# Side-chain changes in a minibinder against a beech RNase H domain protein

The target was an RNase H type-1 domain-containing protein from Fagus sylvatica, possibly represented here by a single domain.

Target sequence: MIFTPIKWVSPPLGWFKLNTDGSSLGNPDLAGGGGIIRNHVGDWVSGFSRAISVTTSIQAELRAFKDGLKLAIDLEILNLEIEMDSLVAVELVNSITTPNAFLSTIVADCRFLMERFELCSLKHIFREANDCADLLAKAGCDQALDFISFSNAPAYVLEALAFDISNATRFRLISS

Starting minibinder, 64 residues: VLEWEKEAEEFLEEQKDAGELYEFLAGFYAKLKAETAGLTDEQKTAEGEKQLREFRELAELLKQ

Modelled complex:
Amino acid sequence: MIFTPIKWVSPPLGWFKLNTDGSSLGNPDLAGGGGIIRNHVGDWVSGFSRAISVTTSIQAELRAFKDGLKLAIDLEILNLEIEMDSLVAVELVNSITTPNAFLSTIVADCRFLMERFELCSLKHIFREANDCADLLAKAGCDQALDFISFSNAPAYVLEALAFDISNATRFRLISS
Amino acid sequence: VLEWEKEAEEFLEEQKDAGELYEFLAGFYAKLKAETAGLTDEQKTAEGEKQLREFRELAELLKQ
């Protein structure tokens, strides 16, 4: 038996990492977005939580991604690694075409924002490596304010933040 | 064949005559299979069910 380690990995020196997530109470239903920006040693740089109106899972993911990009731009970050746990969202953004007119606006906005960075990459990760963003997105579902940004990690993220910095990993059992 | 894989493949087959939509969805499913190939059946099921929900949502949006 082989355990596959699933762990958040800090970005290289000179880079920052944005993790975003969208969460909804149903599909469609009330939703929230969240994101966290961390430096090369895994320290908190900034984060956000957002209340999103009734929407679908894909739309919540893309809205959180857009919010995260804007936050990184406002912080004047030049080199950004971005991770999401929605393969659909990643493929929509990385695809050459956007086949749906409704989604094409938000995808185009995200691509435009990505061009503002000197270096930028977007990849899919498993949800077990996206715990901080998930907690922020879930807080967004329940918050009264439209958008909250955090210069310091809120208390409910501290345990997950510490876990991501530790040498500990989340394992899943692999069998063939 | 896992249950989520069966459901995804049946759904994809239902889109067979949709031209560009089918090709996009088939490419997505192929990538999902590739990314999950090294996972246990339990991990594949958990990840597959998550992504299948969004896959169906995408297909509905693309038909509009």
């Amino acid at each position: 038996m082989i355990f596959t380690p699933i762990k958040w990995v800090s970005p290289p020196l000179g880079w920052f990492k944005l993790n975003t997530d969208g969460s909804s109470l149903g599909n469609p239903d009330l939703a929230g977005g969240g994101g966290i920006i961390r430096n090369h040693v895994g320290d908190w740089v900034s984060g956000f939580s957002r209340a999103i109106s009734v929407t679908t899972s894909i739309q919540a993911e893309l809205r959180a991604f857009k919010d995260g990009l804007k936050l990184a731009i406002d912080l004047e970050i030049l080199n950004l690694e971005i991770e999401m746990d929605s393969l659909v969202a990643v493929e929509l953004v990385n695809s050459i075409t956007t086949p749906n007119a409704f989604l094409s606006t938000i995808v185009a906005d995200c691509r435009f924002l990505m061009e503002r960075f000197e270096l930028c990459s977007l990849k899919h990760i498993f949800r077990e490596a996206n715990d901080c963003a998930d907690l922020l997105a879930k807080a967004g579902c329940d918050q009264a304010l439209d958008f909250i940004s955090f210069s310091n990690a809120p208390a409910y993220v501290l345990e997950a933040l510490a876990f991501d910095i530790s040498n500990a990993t989340r394992f899943r059992l692999i069998s063939s | 064949v896992l249950e989520w894989e069966k459901e995804a493949e049946e759904f994809l087959e239902e889109q067979k005559d949709a031209g560009e939509l089918y090709e996009f969805l088939a490419g997505f499913y192929a990538k999902l299979k590739a990314e999950t190939a090294g996972l246990t059946d339990e991990q594949k099921t958990a990840e597959g069910e998550k992504q299948l929900r969004e896959f169906r949502e995408l297909a509905e949006l693309l038909k509009q």

All structures and binding outcomes were computational predictions, not experimental measurements.

The starting design met the target mainly through its second and third helices. On helix 2, binder Phe24, Phe28, Lys31 and Leu32 covered a helical patch formed by target Leu87, Val88, Glu91 and Leu92. Binder Glu35 and Glu47 hydrogen-bonded to target His124. Further along helix 3, binder Lys50 formed a salt bridge with target Asp85, while binder Gln51, Glu54 and Glu57 supplied more hydrogen bonds. Binder Leu61 and Leu62 lay near target Asn100.

## Candidate 1

Lysine in place of Leu39, in a binder loop, ranked about the same as the start and was not kept. Both side chains rested on target Phe126, suggesting that lysine's hydrocarbon stem could stand in for leucine.

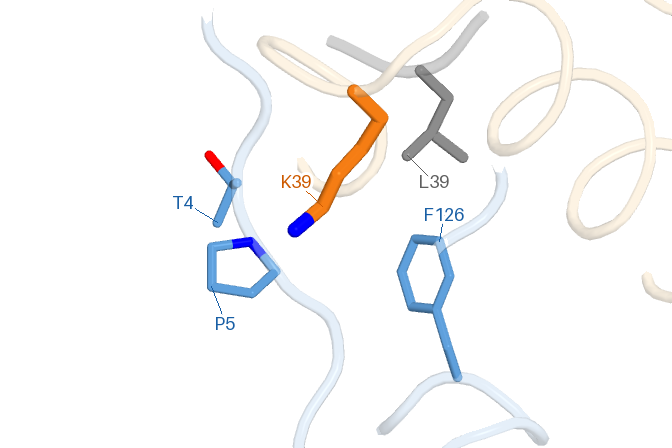
Lysine (new, orange) in place of binder Leu39 (old, gray), with target Thr4, Pro5 and Phe126 in blue. Throughout, dashed lines are the polar contacts of just the one model drawn; the discussion ignores those that don't recur across predictions.

## Candidate 2

With lysine in place of Glu54 on helix 3, the design was predicted to bind worse than the start. The glutamate had hydrogen-bonded to target Ser57 and Ser86, close to the negative charge of target Glu61. Lysine might have seemed a good partner for that charge, but no reliable binding arrangement emerged to explain the result.

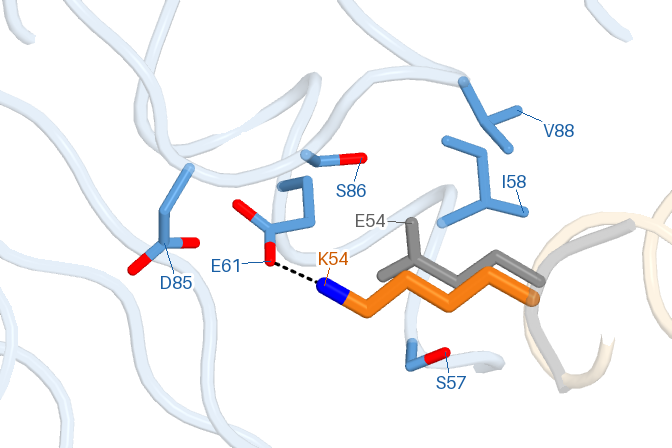
Lysine in place of binder Glu54, with target Ser57, Glu61 and Ser86.

## Candidate 3

Methionine in place of Glu35 on helix 2 was expected neither to help nor to hurt, so the start remained the best design so far. A hydrogen bond to target His124 gave way to packing against that histidine and target Leu87, apparently an even trade.

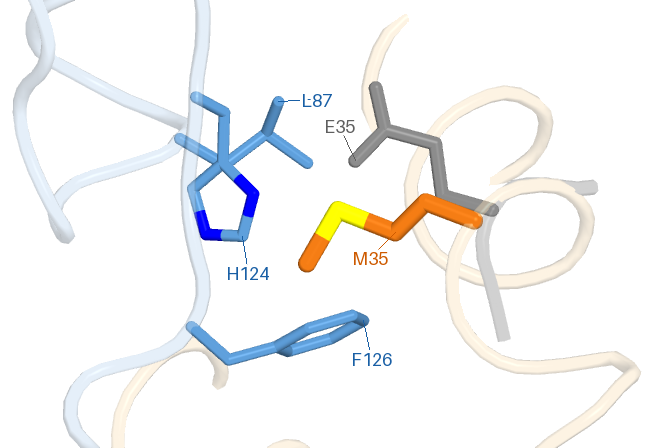
Methionine in place of binder Glu35, with target Leu87, His124 and Phe126.

## Candidate 4

Tyrosine in place of Glu47 on helix 3 ranked about level with the start and was set aside. Like glutamate, it hydrogen-bonded to target His124 and lay against target Phe126. Its added packing on the histidine brought no evident benefit.

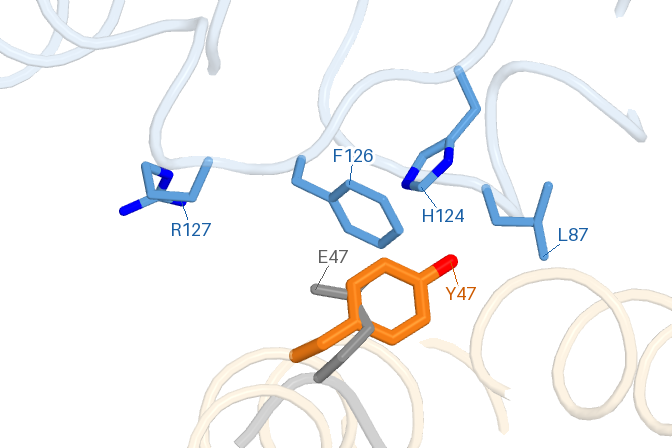
Tyrosine in place of binder Glu47, with target His124, Phe126 and Arg127.

## Candidate 5

This candidate combined valine in place of Leu32, aspartate in place of Glu47 and arginine in place of Glu57. It ranked far worse than the start and could not be placed reliably on the target.

Binder Leu32 had touched target Leu87, and binder Glu47 had reached target His124. On helix 3, binder Glu57 had hydrogen-bonded to target Asn27 and Thr56 and to the backbone of target Ser57 and Ile58. Arginine, a hydrogen-bond donor, would probably replace that acceptor poorly, though either shortened side chain could also have contributed.

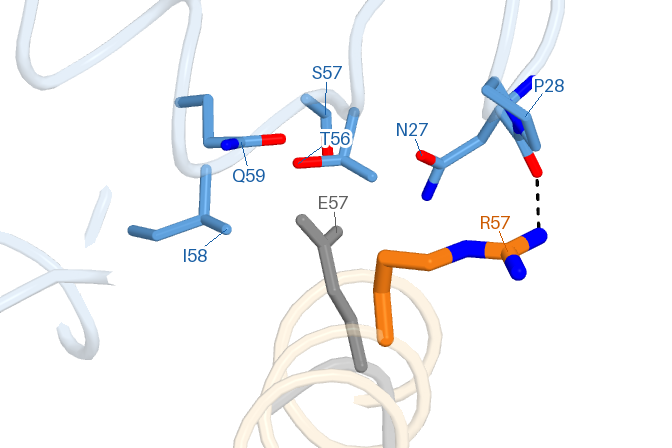
Arginine in place of binder Glu57, with target Asn27, Thr56, Ser57 and Ile58.

## Candidate 6

Valine in place of Phe28 on helix 2 gave a design predicted to bind far better than the start, and it became the best design so far. The ring had pressed against target Leu87 and Val88, whereas valine met target Leu87 and Glu91. Binder Phe24 gained contact with target Glu91 and Pro99, and binder Thr36 with target Phe126, although binder Leu58 left target Val88 and Leu92. A smaller side chain may have let the helix settle more comfortably against this patch.

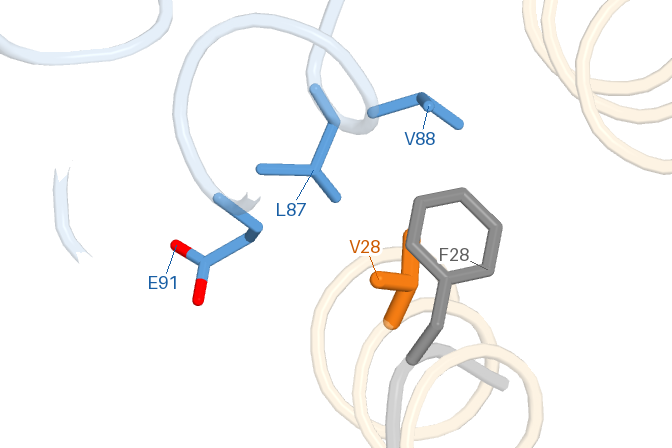
Valine in place of binder Phe28, with target Leu87, Val88 and Glu91.

## Candidate 7

Glycine in place of Ala37, aspartate in place of Glu47 and proline in place of Glu54 together ranked far worse than the Val28 design. The binder shifted on the target. Its Gly37 made only glancing contact, and its Asp47 formed a salt bridge with target Arg172 instead of meeting target His124 and Phe126. Binder Pro54 still touched target Val88 but lacked the hydrogen bond to target Ser86. Glycine and proline both tend to destabilize helices, which may have mattered, but no change was isolated.

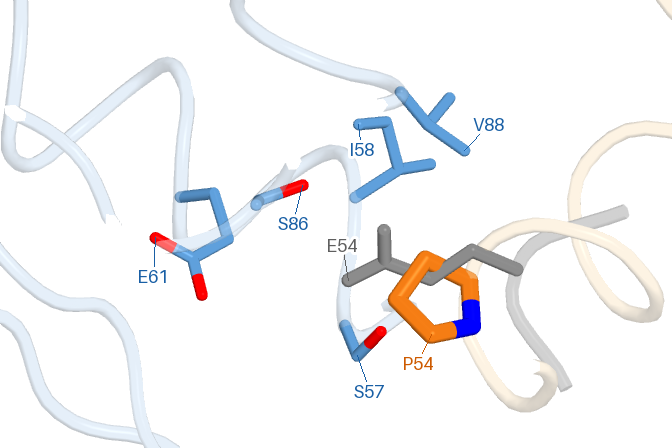
Proline in place of binder Glu54, with target Ile58, Ser86 and Val88.

## Candidate 8

Isoleucine in place of Phe24 on helix 2 was expected to hurt the Val28 design. The ring had spanned target Glu91, Leu92 and Pro99, while isoleucine only grazed Leu92. The shorter, branched side chain seemed unable to cover the same surface.

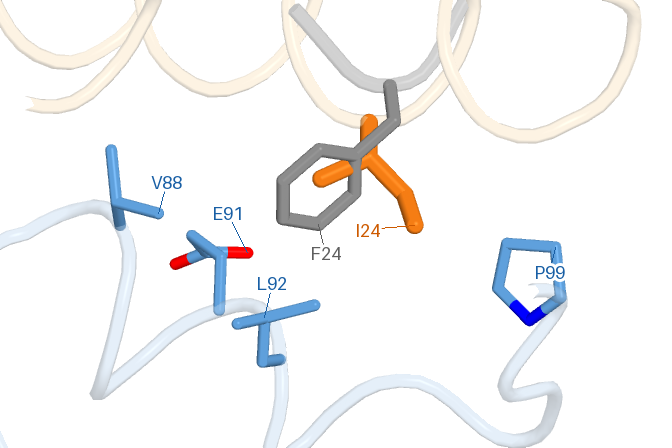
Isoleucine in place of binder Phe24, with target Glu91, Leu92 and Pro99.

## Candidate 9

Alanine in place of Phe24, aspartate in place of Glu35 and asparagine in place of Lys50 came together, and the result ranked worse than the best design so far. Binder Ala24 touched target Ile96 instead of the ring's former partners, while binder Asp35 preserved the hydrogen bond to target His124. Binder Asn50 exchanged salt bridges with target Glu61 and Asp85 for a hydrogen bond to target Arg127. Loss of the ring was a plausible cause, though inseparable from the other changes.

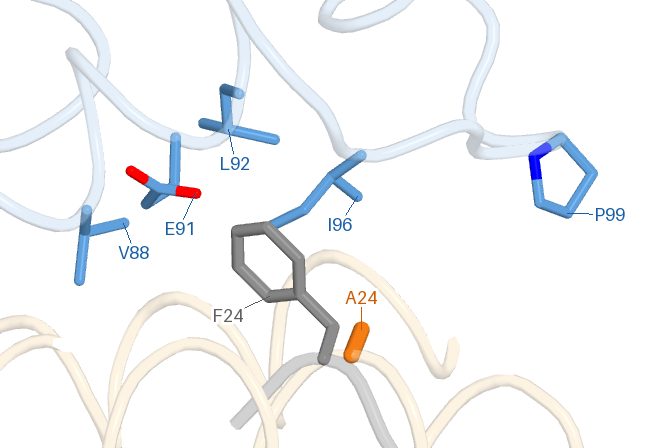
Alanine in place of binder Phe24, with target Glu91, Leu92, Ile96 and Pro99.

## Candidate 10

With histidine in place of Lys50 on helix 3, the binder was predicted to bind about as well as the Val28 design, which was retained. Histidine gave up the salt bridges to target Glu61 and Asp85, hydrogen-bonded to the latter's backbone and leaned on target Arg127. Those salt bridges therefore appeared replaceable.

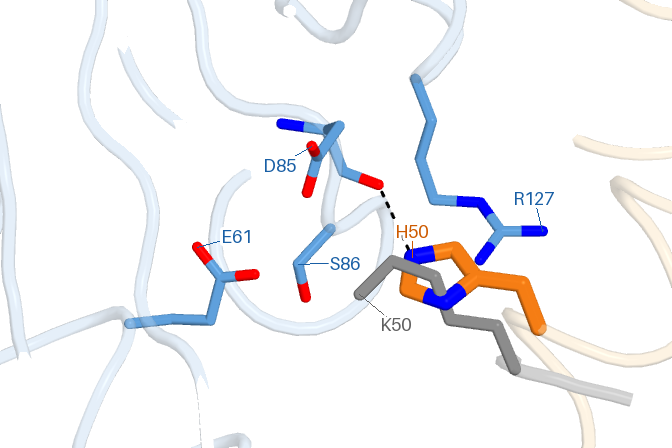
Histidine in place of binder Lys50, with target Glu61, Asp85 and Arg127.

## Candidate 11

Methionine in place of Gly38, in the loop after helix 2, left the ranking essentially unchanged and was not adopted. Glycine had brushed target Ile2, Thr4 and Leu173. Methionine hydrogen-bonded to target Thr4 through its own backbone, so the added side chain apparently contributed little.

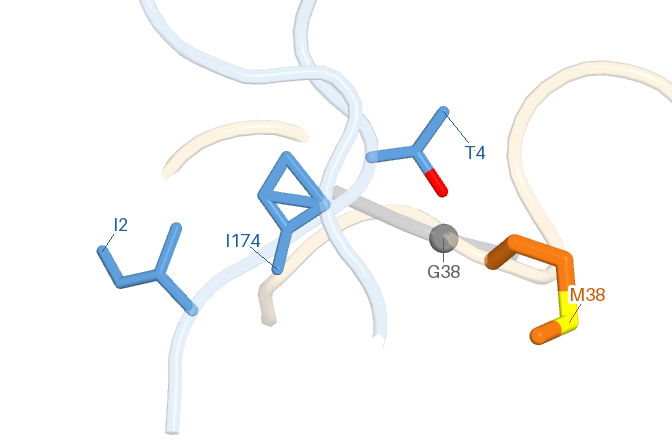
Methionine in place of binder Gly38, with target Ile2, Thr4 and Ile174.

## Candidate 12

Leucine in place of Phe24 ranked worse than the Val28 design. It still met target Glu91 and Leu92 but no longer reached target Pro99, and binder Glu57 lost a hydrogen bond to target Ser57. New contacts elsewhere, including binder Glu20 with target Thr97, evidently did not compensate.

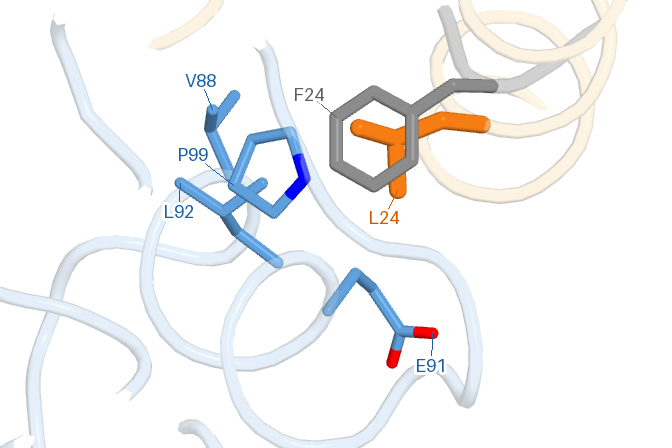
Leucine in place of binder Phe24, with target Glu91, Leu92 and Pro99.

## Candidate 13

Methionine in place of Glu54 was expected to make little difference, and glutamate stayed. Methionine lost the hydrogen bond to target Ser86 but nestled among target Ser57, Glu61, Ser86 and Val88. That packing, with relief of the repulsion from target Glu61, may have balanced the loss.

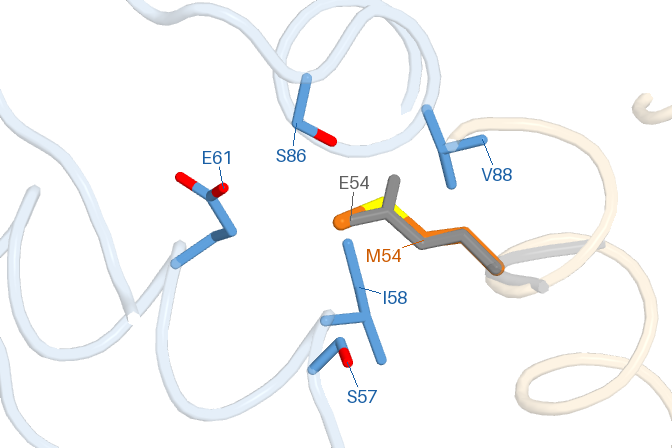
Methionine in place of binder Glu54, with target Ser57, Glu61, Ser86 and Val88.

## Candidate 14

Phenylalanine in place of Leu62, near the end of helix 3, ranked better and joined Val28 in the best design so far. Leucine had touched target Asn100, and the ring covered target Pro99 as well. Aromatic faces often sit well against proline, which could explain the gain.

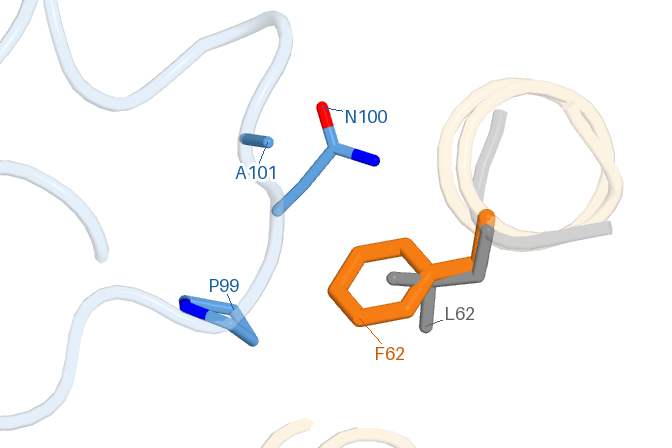
Phenylalanine in place of binder Leu62, with target Pro99, Asn100 and Ala101.

## Candidate 15

Glutamate in place of Phe24, leucine in place of Val28 and aspartate in place of Gln51 together ranked about the same as the best design so far. None was carried forward.

Binder Glu24 left target Glu91 and Leu92 to touch target Ile96 and hydrogen-bond to the backbone of target Thr97. Binder Leu28 added target Val88 and Ile96 to valine's contacts, while binder Asp51 lost the hydrogen bond to the backbone of target Leu87. Gains may have offset losses, making the ring dispensable in this combination.

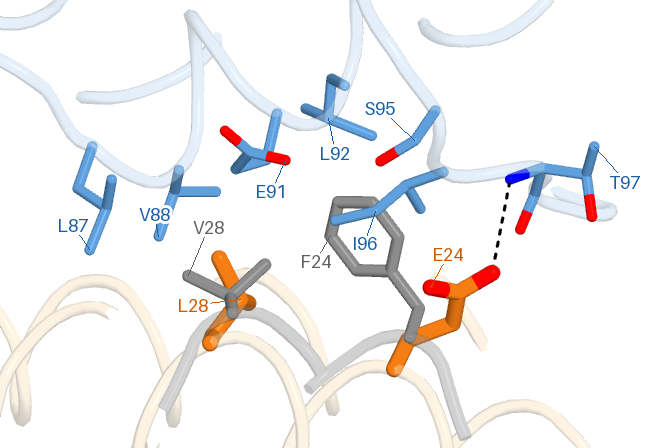
Leucine in place of binder Val28 and glutamate in place of binder Phe24, with target Leu87, Glu91, Ile96 and Thr97.

## Candidate 16

Leucine in place of Phe24, now in the design carrying Val28 and Phe62, was again expected to hurt. Both side chains touched target Glu91 and Leu92, so their direct partners did not explain the difference. Losses elsewhere may have mattered: binder Leu32 left target Leu87, binder Gln51 lost its hydrogen bond to that residue's backbone, and binder Lys50 lost its salt bridge with target Glu61.

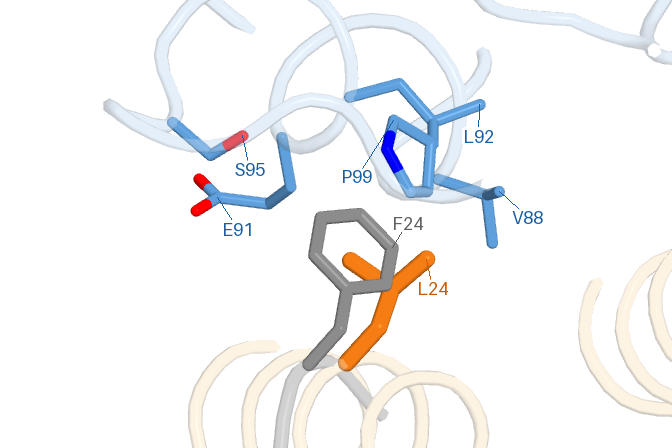
Leucine in place of binder Phe24, with target Val88, Glu91 and Leu92.

## Candidate 17

This candidate carried isoleucine in place of Thr36 on helix 2, with phenylalanine in place of Lys50 and methionine in place of Phe55 on helix 3. It was predicted to bind better than the best design so far, and all three changes were kept.

Binder Ile36 stayed on target Phe126, offering a more hydrophobic surface. Binder Phe50 traded the salt bridges with target Glu61 and Asp85 for packing against target Arg127, possibly a cation–π interaction. Binder Met55 only skimmed target Val88, where the ring had rested. New hydrogen bonds joined the backbone of binder Ala46 to target Arg127, binder Gln51 to target His124, and binder Glu54 to target Ser57. No single change could be credited.

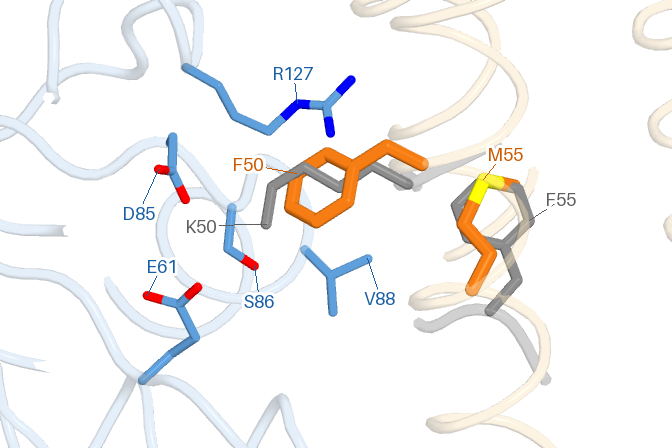
Phenylalanine in place of binder Lys50 and methionine in place of binder Phe55, with target Glu61, Asp85, Val88 and Arg127.

## The overall best design

Candidate 17 ranked best overall and far better than the start, from which it differed by Val28, Ile36, Phe50, Met55 and Phe62. Its interface was modelled with confidence.

Final sequence: VLEWEKEAEEFLEEQKDAGELYEFLAGVYAKLKAEIAGLTDEQKTAEGEFQLREMRELAELFKQ

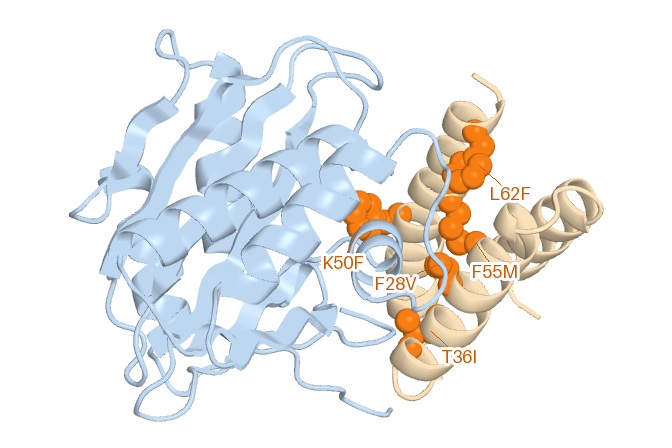
The final complex, with the target pale blue, the binder pale orange and side chains differing from the start as orange spheres.

## What the predictions favored

On binder helix 2, the predictions favored compact valine at position 28 against target Leu87 and Glu91, beside phenylalanine at 24 over target Glu91 and Leu92. On helix 3, they favored an aromatic ring at 62 against target Pro99 and Asn100. Binder Ile36 on target Phe126 and binder Phe50 on target Arg127 were supported only as a set with binder Met55.

Hydrogen bonds carried much of the remaining interface: binder Glu35, Glu47 and Gln51 converged on target His124, and binder Glu57 held target Asn27, Thr56, Ser57 and Ile58. Charge was not always needed, since the binder tolerated methionine at 35 or 54, tyrosine at 47 and histidine at 50.

The binder changes to avoid, by these predictions, were a return to phenylalanine at 28, leucine or isoleucine at 24, and lysine at 54. Arginine at 57, proline at 54 and aspartate at 47 also warranted caution, although they appeared only in combinations.